Scientist: The target is a PAS domain-containing protein from Alteromonadales: MTASIPTKFFDMLPLPILVIESSEETLNHSTVYINPSFINIIGWSLDEIPDKEHWWKTAYPDPQYQKVVERLWEVSVESKDSNNDNFVLLTVNIMTKHHGVKRFKVYTELESALSNGYYVVAFEEVGDSNYLI

The starting design is a 74-residue minibinder: HKRTFRQRIKSLNRDQAVEALTELFIEASRRHGHDGKGGRAYFETLSRDEAVNDAGLLYFLTQNKEILDKYAPN

Predicted starting complex, target first:
């Protein structure tokens, strides 16, 4: 049971949300919760993105672009901003299930404010997927 | 000395946290074409700690500094 995850709060949010279970045993962290806005806007189900490896291949199906996103992630993790309490922000192109590629700001918690062992990934759609990176 | 936004929000009592959370939620909803109605009824059921945590997360996701400054001035 995923006690301490505020699923009613996430269900109400107009933003796509993933909740991820972190682990010291693997970097391939599991997806444990997807809110309705994620399903409505991005479209993939929990069965389709059960972990980071499936999510990244699904979100970034072009292997060359996936490598770009991996590098952006690495750089962003190494760059802390004192005003961002342990969050990483990327702006990337994501393959949606039903609506093609769309561009999102992707916010990833580095240290959970919810409870130990879980962190949130949130998505804010931005206007123009024509941006190259 | 200057507090982080999480420290500022954690200083709120329950009623303040519920009000901040409600206003943040309405604004986030409007940005996505929704009116935000119904959120307050749910937020009124929250404990202080729940409201503070949800307000902190929603502030982070929206970056609405005006609302943060209104409810939790530095």
């Amino acid at each position: 049971m995923t006690a301490s995850i505020p699923t009613k709060f996430f269900d109400m949010l107009p933003l796509p949300i993933l909740v991820i279970e972190s682990s010291e045993e693997t970097l391939n962290h599991s997806t444990v919760y997807i809110n309705p806005s994620f399903i409505n806007i991005i479209g993939w189900s929990l069965d389709e993105i059960p972990d980071k490896e499936h999510w990244w291949k699904t979100a970034y199906p072009d292997p060359q672009y996936q490598k770009v996103v991996e590098r952006l992630w690495e750089v962003s993790v190494e760059s802390k901003d004192s005003n961002n309490d342990n969050f990483v922000l990327l702006t990337v192109n994501i393959m949606t299930k039903h609506h093609g590629v769309k561009r999102f700001k992707v916010y990833t918690e580095l240290e959970s404010a919810l409870s130990n062992g879980y962190y949130v990934v949130a998505f804010e759609e931005v206007g123009d997927s024509n941006y190259l990176i | 000395h200057k507090r982080t936004f999480r420290q500022r929000i954690k200083s709120l009592n329950r009623d303040q946290a519920v009000e901040a959370l409600t206003e943040l939620f309405i604004e986030a909803s409007r940005r996505h074409g929704h009116d935000g109605k119904g959120g307050r009824a749910y937020f009124e059921t929250l404990s202080r700690d729940e409201a503070v945590n949800d307000a902190g997360l929603l502030y982070f996701l929206t970056q609405n500094k005006e609302i943060l400054d209104k409810y939790a001035p530095n």

How does it sit?

Colleague: Nothing here comes from an assay; structures and binding effects alike are a model's predictions. The binder's helices 2, 3 and 4 gather around a largely nonpolar patch formed by the target's F9, F10, M12, L13, P14 and L15. Helix 4 also reaches the target's strand residues F87, Y107 and A122, while helix 1 meets target D85.

Scientist: Binder F60, in helix 4, rests against target F87 and Y107. What's the verdict on F60I?

Colleague: Favourable: predicted binding improves, and this variant becomes the incumbent, the design that mutations are made on and compared with. I60 keeps the F87 contact, while binder L61 now meets Y107. The smaller side chain may let its neighbour settle against the strands.

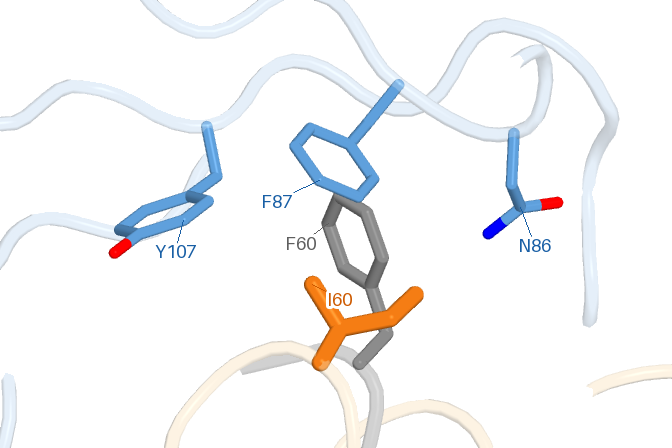
F60I with target N86, F87 and Y107, showing the old side chain in gray, the new in orange and the target's residues in blue. These views use one predicted model apiece and draw its polar contacts as dashes; a bond that most other predictions lack is treated as absent in the text.

Scientist: Binder Y42, in helix 3, lies against target K8, F9 and M12. Characterise the outcome of Y42L.

Colleague: Greatly impaired binding is predicted, so Y42 stays. The model cannot place this variant reliably, leaving its contacts unknown. Leucine may be a poor substitute for a broad ring lying across the target's helix.

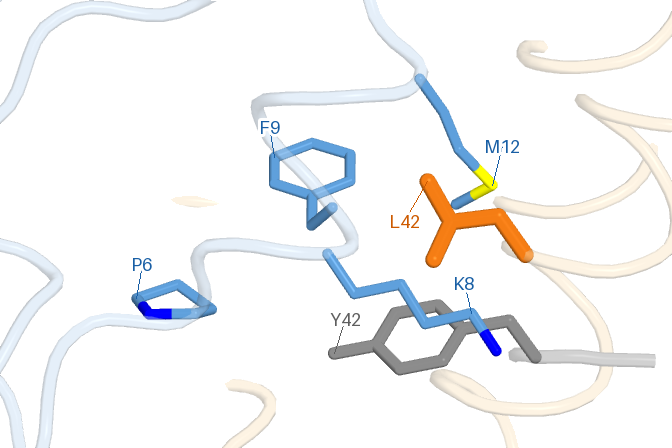
Y42L laid onto the earlier design's pose, with target P6, K8, F9 and M12.

Scientist: Binder S29, in helix 2, only grazes target P14. Is S29E likely to be harmful?

Colleague: Yes, it is predicted to be very harmful, and serine is kept. No dependable binding arrangement emerges. A longer, charged side chain plausibly fits badly so close to the nonpolar patch.

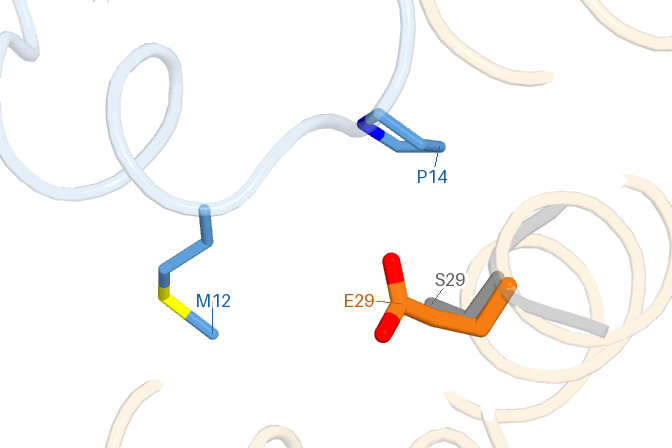
S29E with target M12 and P14.

Scientist: Binder F43, in helix 3, contacts target F9 and M12. Will F43I let the binder engage more strongly?

Colleague: No, less strongly in the model, so the incumbent stands. I43 has no consistent target contact. Binder L57 loses target F9 and binder L61 loses target Y107, although the binder's L21, L57 and Q63 pick up target F9, V120 and F87, respectively. Isoleucine probably lacks the ring's reach, and the rearranged contacts seem not to compensate.

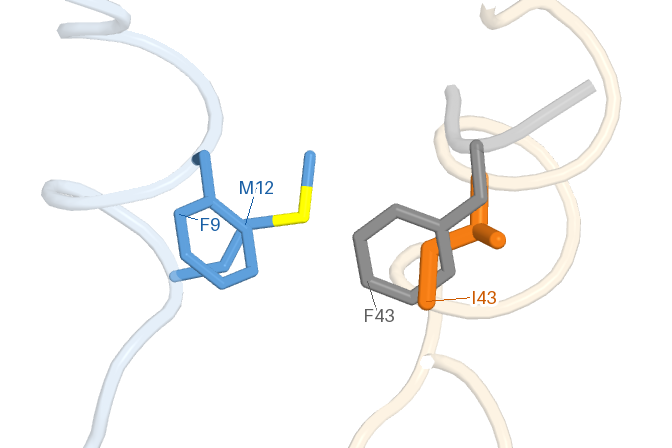
F43I with target F9 and M12.

Scientist: Binder I60 sits against target F87. Tighter or looser predicted binding after I60H?

Colleague: Looser, by the prediction, so I60 remains. Histidine still touches F87, so the contacts alone don't explain it. Since isoleucine outranks both phenylalanine and histidine, this spot may prefer a compact aliphatic group to a ring.

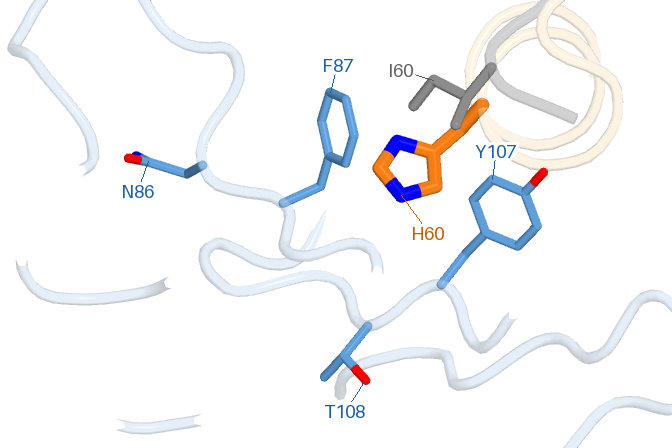
I60H with target N86, F87, Y107 and T108.

Scientist: Binder L61, in helix 4, nestles among target L15, Y107 and A122. What's the verdict on L61E?

Colleague: Unfavourable, with far weaker predicted binding, and leucine stays. The variant's placement is too uncertain to read contacts from. Burying a carboxylate among those largely nonpolar side chains would probably strip away its water with little in return.

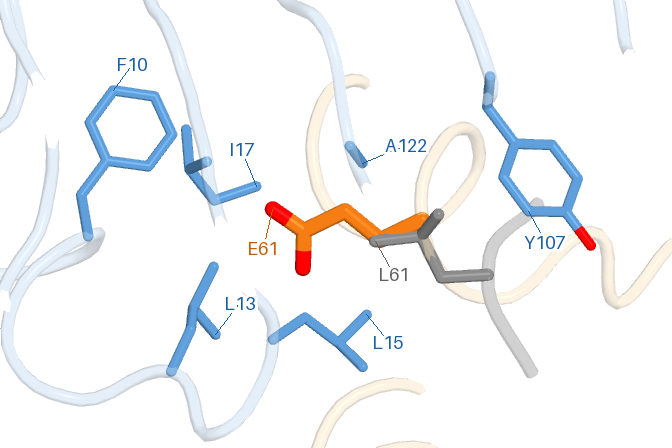
L61E with target F10, L13, L15, I17, Y107 and A122.

Scientist: In the incumbent, binder H32 in helix 2 touches target P14. Characterise the outcome of H32L.

Colleague: Impaired binding is expected, so it isn't carried forward. L32 touches both P14 and L15 in the target's loop, while binder L61 loses target Y107. The cause is unclear from these contacts, but simply making this position more hydrophobic doesn't appear to help.

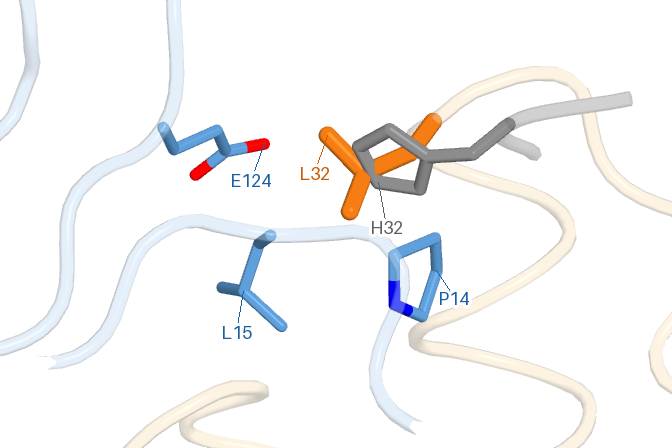
H32L with target P14, L15 and E124.

Scientist: Binder L58, in helix 4, leans on target F9 and L13. Is L58M likely to be harmful?

Colleague: No, it is predicted to be about neutral, and the incumbent keeps leucine. M58 meets the same residues, suggesting that a flexible hydrophobic chain of similar size can do the job. Binder L61 again loses target Y107, so that loss alone need not carry a penalty.

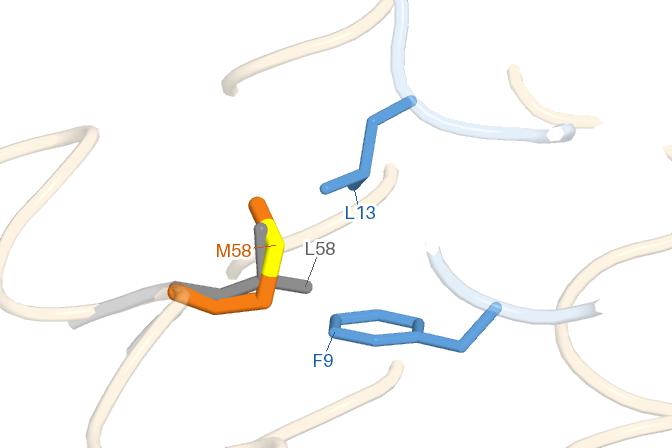
L58M with target F9 and L13.

Scientist: Back to binder Y42, against target K8, F9 and M12. Will Y42M let the binder engage more strongly?

Colleague: No, less strongly, the model predicts, and tyrosine is retained. There is no trustworthy pose to inspect. Methionine is long and hydrophobic, but like leucine it lacks tyrosine's flat face and hydroxyl, either of which might matter.

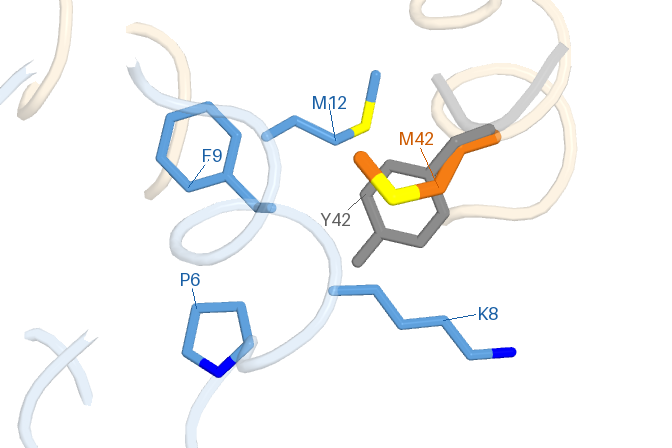
Y42M with target P6, K8, F9 and M12.

Scientist: Binder D54, in helix 4, lies against target F9. Tighter or looser in the model after D54F?

Colleague: Much tighter predicted binding, making this the new incumbent, with F60I and D54F together. F54 touches target P6 as well as F9, and binder L57 trades target F9 for V120. The likely reason is that a charge beside a hydrophobic surface gives way to a ring that can cover it.

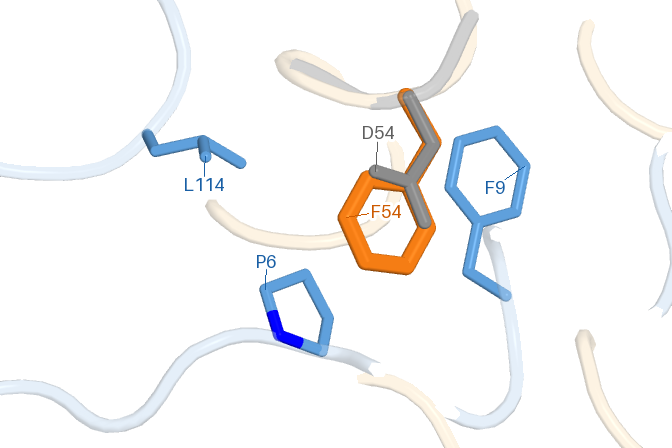
D54F with target P6, F9 and L114.

Scientist: Binder L21, in helix 2, makes only glancing contact with target F9. What's the verdict on L21Y?

Colleague: Strongly unfavourable, with much weaker computed binding, so L21 stays. Y21 does press against F9, and binder H32 gains a hydrogen bond to the backbone of target P14. Binder L57 gains target F9 and F87 but loses F10, and binder F43 comes off target F9. The bulky tyrosine may disrupt packing worth more than the contacts it adds.

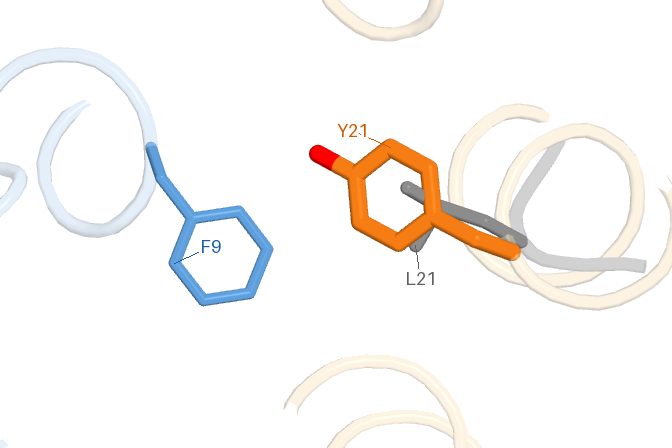
L21Y with target F9.

Scientist: In this incumbent, binder H32 touches target P14 and L15. Characterise the outcome of H32V.

Colleague: Essentially unchanged binding is predicted, and histidine stays. V32 keeps both contacts, so the imidazole ring seems dispensable here. Leucine fares worse at this position, but on an earlier incumbent, so the difference could reflect either side-chain shape or the surrounding design.

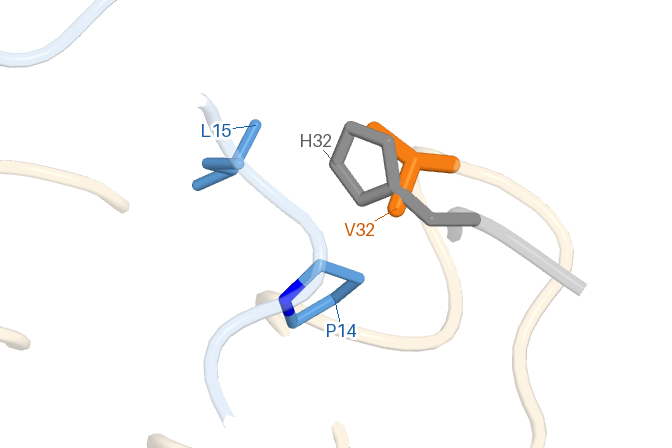
H32V with target P14 and L15.

Scientist: With F54 in the binder, its Y42 still spans target K8, F9 and M12. Is Y42L likely to be harmful in this setting?

Colleague: Yes, the predicted harm is large, and the incumbent holds. L42 touches the same residues, but the binder shifts on the target, and its L57 gains target F87. Perhaps the shorter leucine reaches those partners only at the expense of the overall fit.

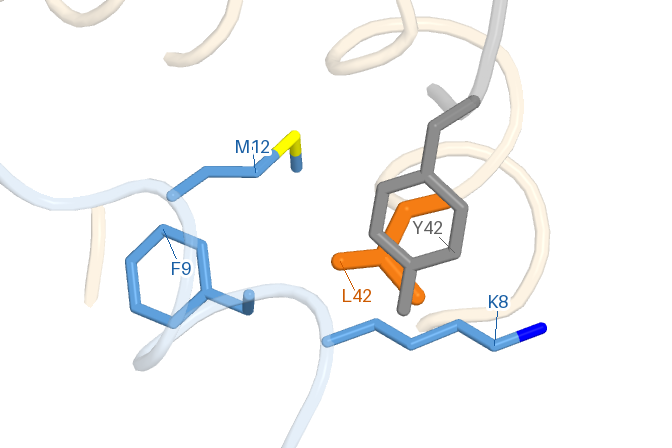
Y42L with target K8, F9 and M12.

Scientist: Take that same tyrosine, on target K8, F9 and M12. Will Y42Q let the binder engage more strongly?

Colleague: No, far less strongly in the prediction, so Y42 remains. Q42 keeps only M12. With polar glutamine and nonpolar leucine and methionine all falling short, tyrosine's broad aromatic shape is a likelier explanation than hydrophobicity alone.

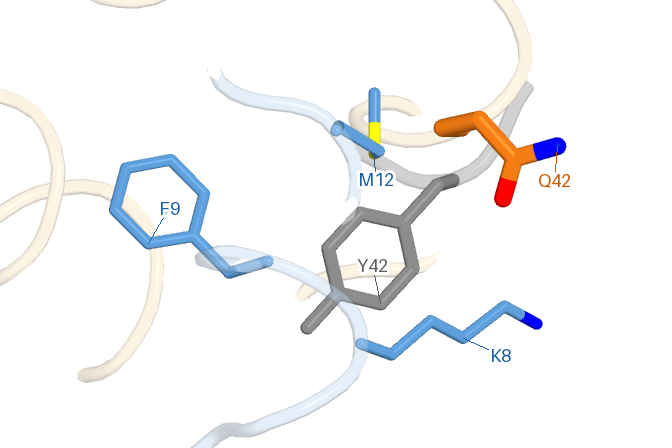
Y42Q with target K8, F9 and M12.

Scientist: Binder R6, in helix 1, contacts N86 in a target loop. Tighter or looser predicted binding after R6L?

Colleague: Neither, really, according to the model, so arginine is kept. L6 touches target N86 and also E111. The positive charge appears unnecessary, and the added contact brings no evident benefit.

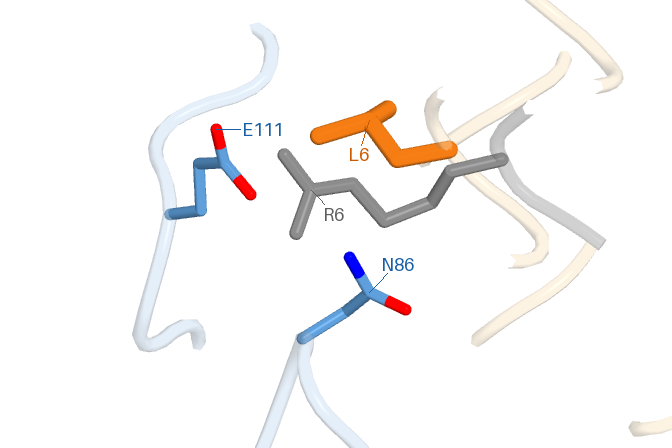
R6L with target N86 and E111.

Scientist: Binder A28, in helix 2, just brushes target P14. What's the verdict on A28L?

Colleague: Favourable: modelled binding improves, and this variant becomes the incumbent. L28 sits against P14. Leucine suits a helix, and its extra length probably closes a gap over the proline's nonpolar ring.

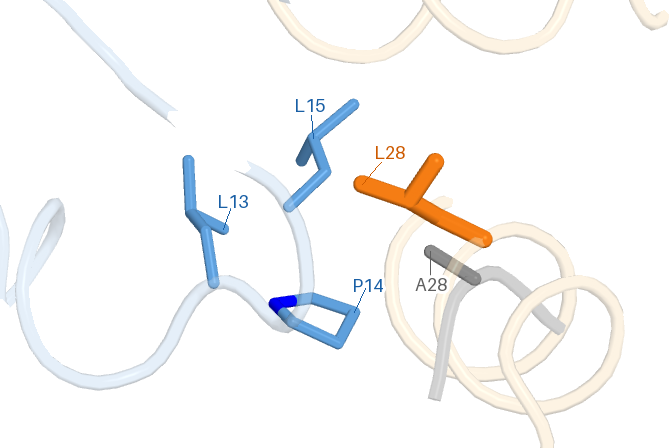
A28L with target L13, P14 and L15.

Scientist: Which design ranks best overall?

Colleague: The one carrying F60I, D54F and A28L. It is predicted to bind far better than the start, and its interface is modelled with confidence. Its sequence is: HKRTFRQRIKSLNRDQAVEALTELFIELSRRHGHDGKGGRAYFETLSRDEAVNFAGLLYILTQNKEILDKYAPN

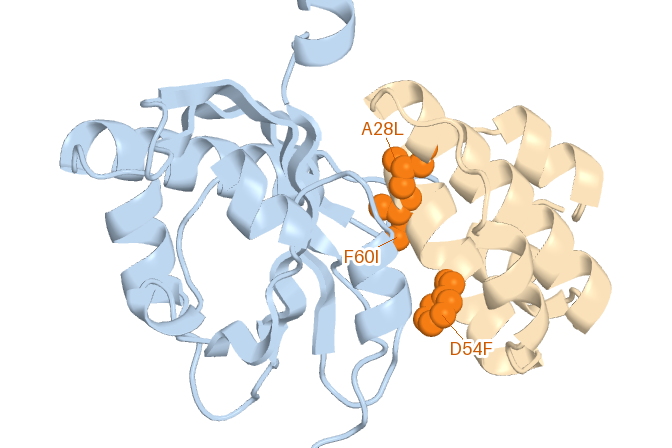
The whole final complex, with the target in pale blue, the binder in pale orange and the side chains changed by A28L, D54F and F60I as orange spheres.

Scientist: So what does this target want from a binder?

Colleague: The predictions favour close-fitting hydrophobic cover around target F9, M12 and L13, supplied by the binder's aromatic F25, Y42, F43 and F54, with leucine or methionine at 58. Against the target's strands they favour aliphatic side chains: binder I60 on target F87, binder L61 on target Y107 and A122, and binder L57 on target V120. For F25 and L57, the evidence is contacts alone. Beside target P14, leucine is preferred to alanine at binder position 28. Binder position 32 accepts histidine or valine, and position 6 arginine or leucine.

On the binder, the predictions argue against acidic side chains at 29, 54 and 61, against giving up the rings at 42 and 43, and against tyrosine at 21, leucine at 32 or histidine at 60. They favour added nonpolar bulk where it appears to cover open target surface without disturbing the packing already there.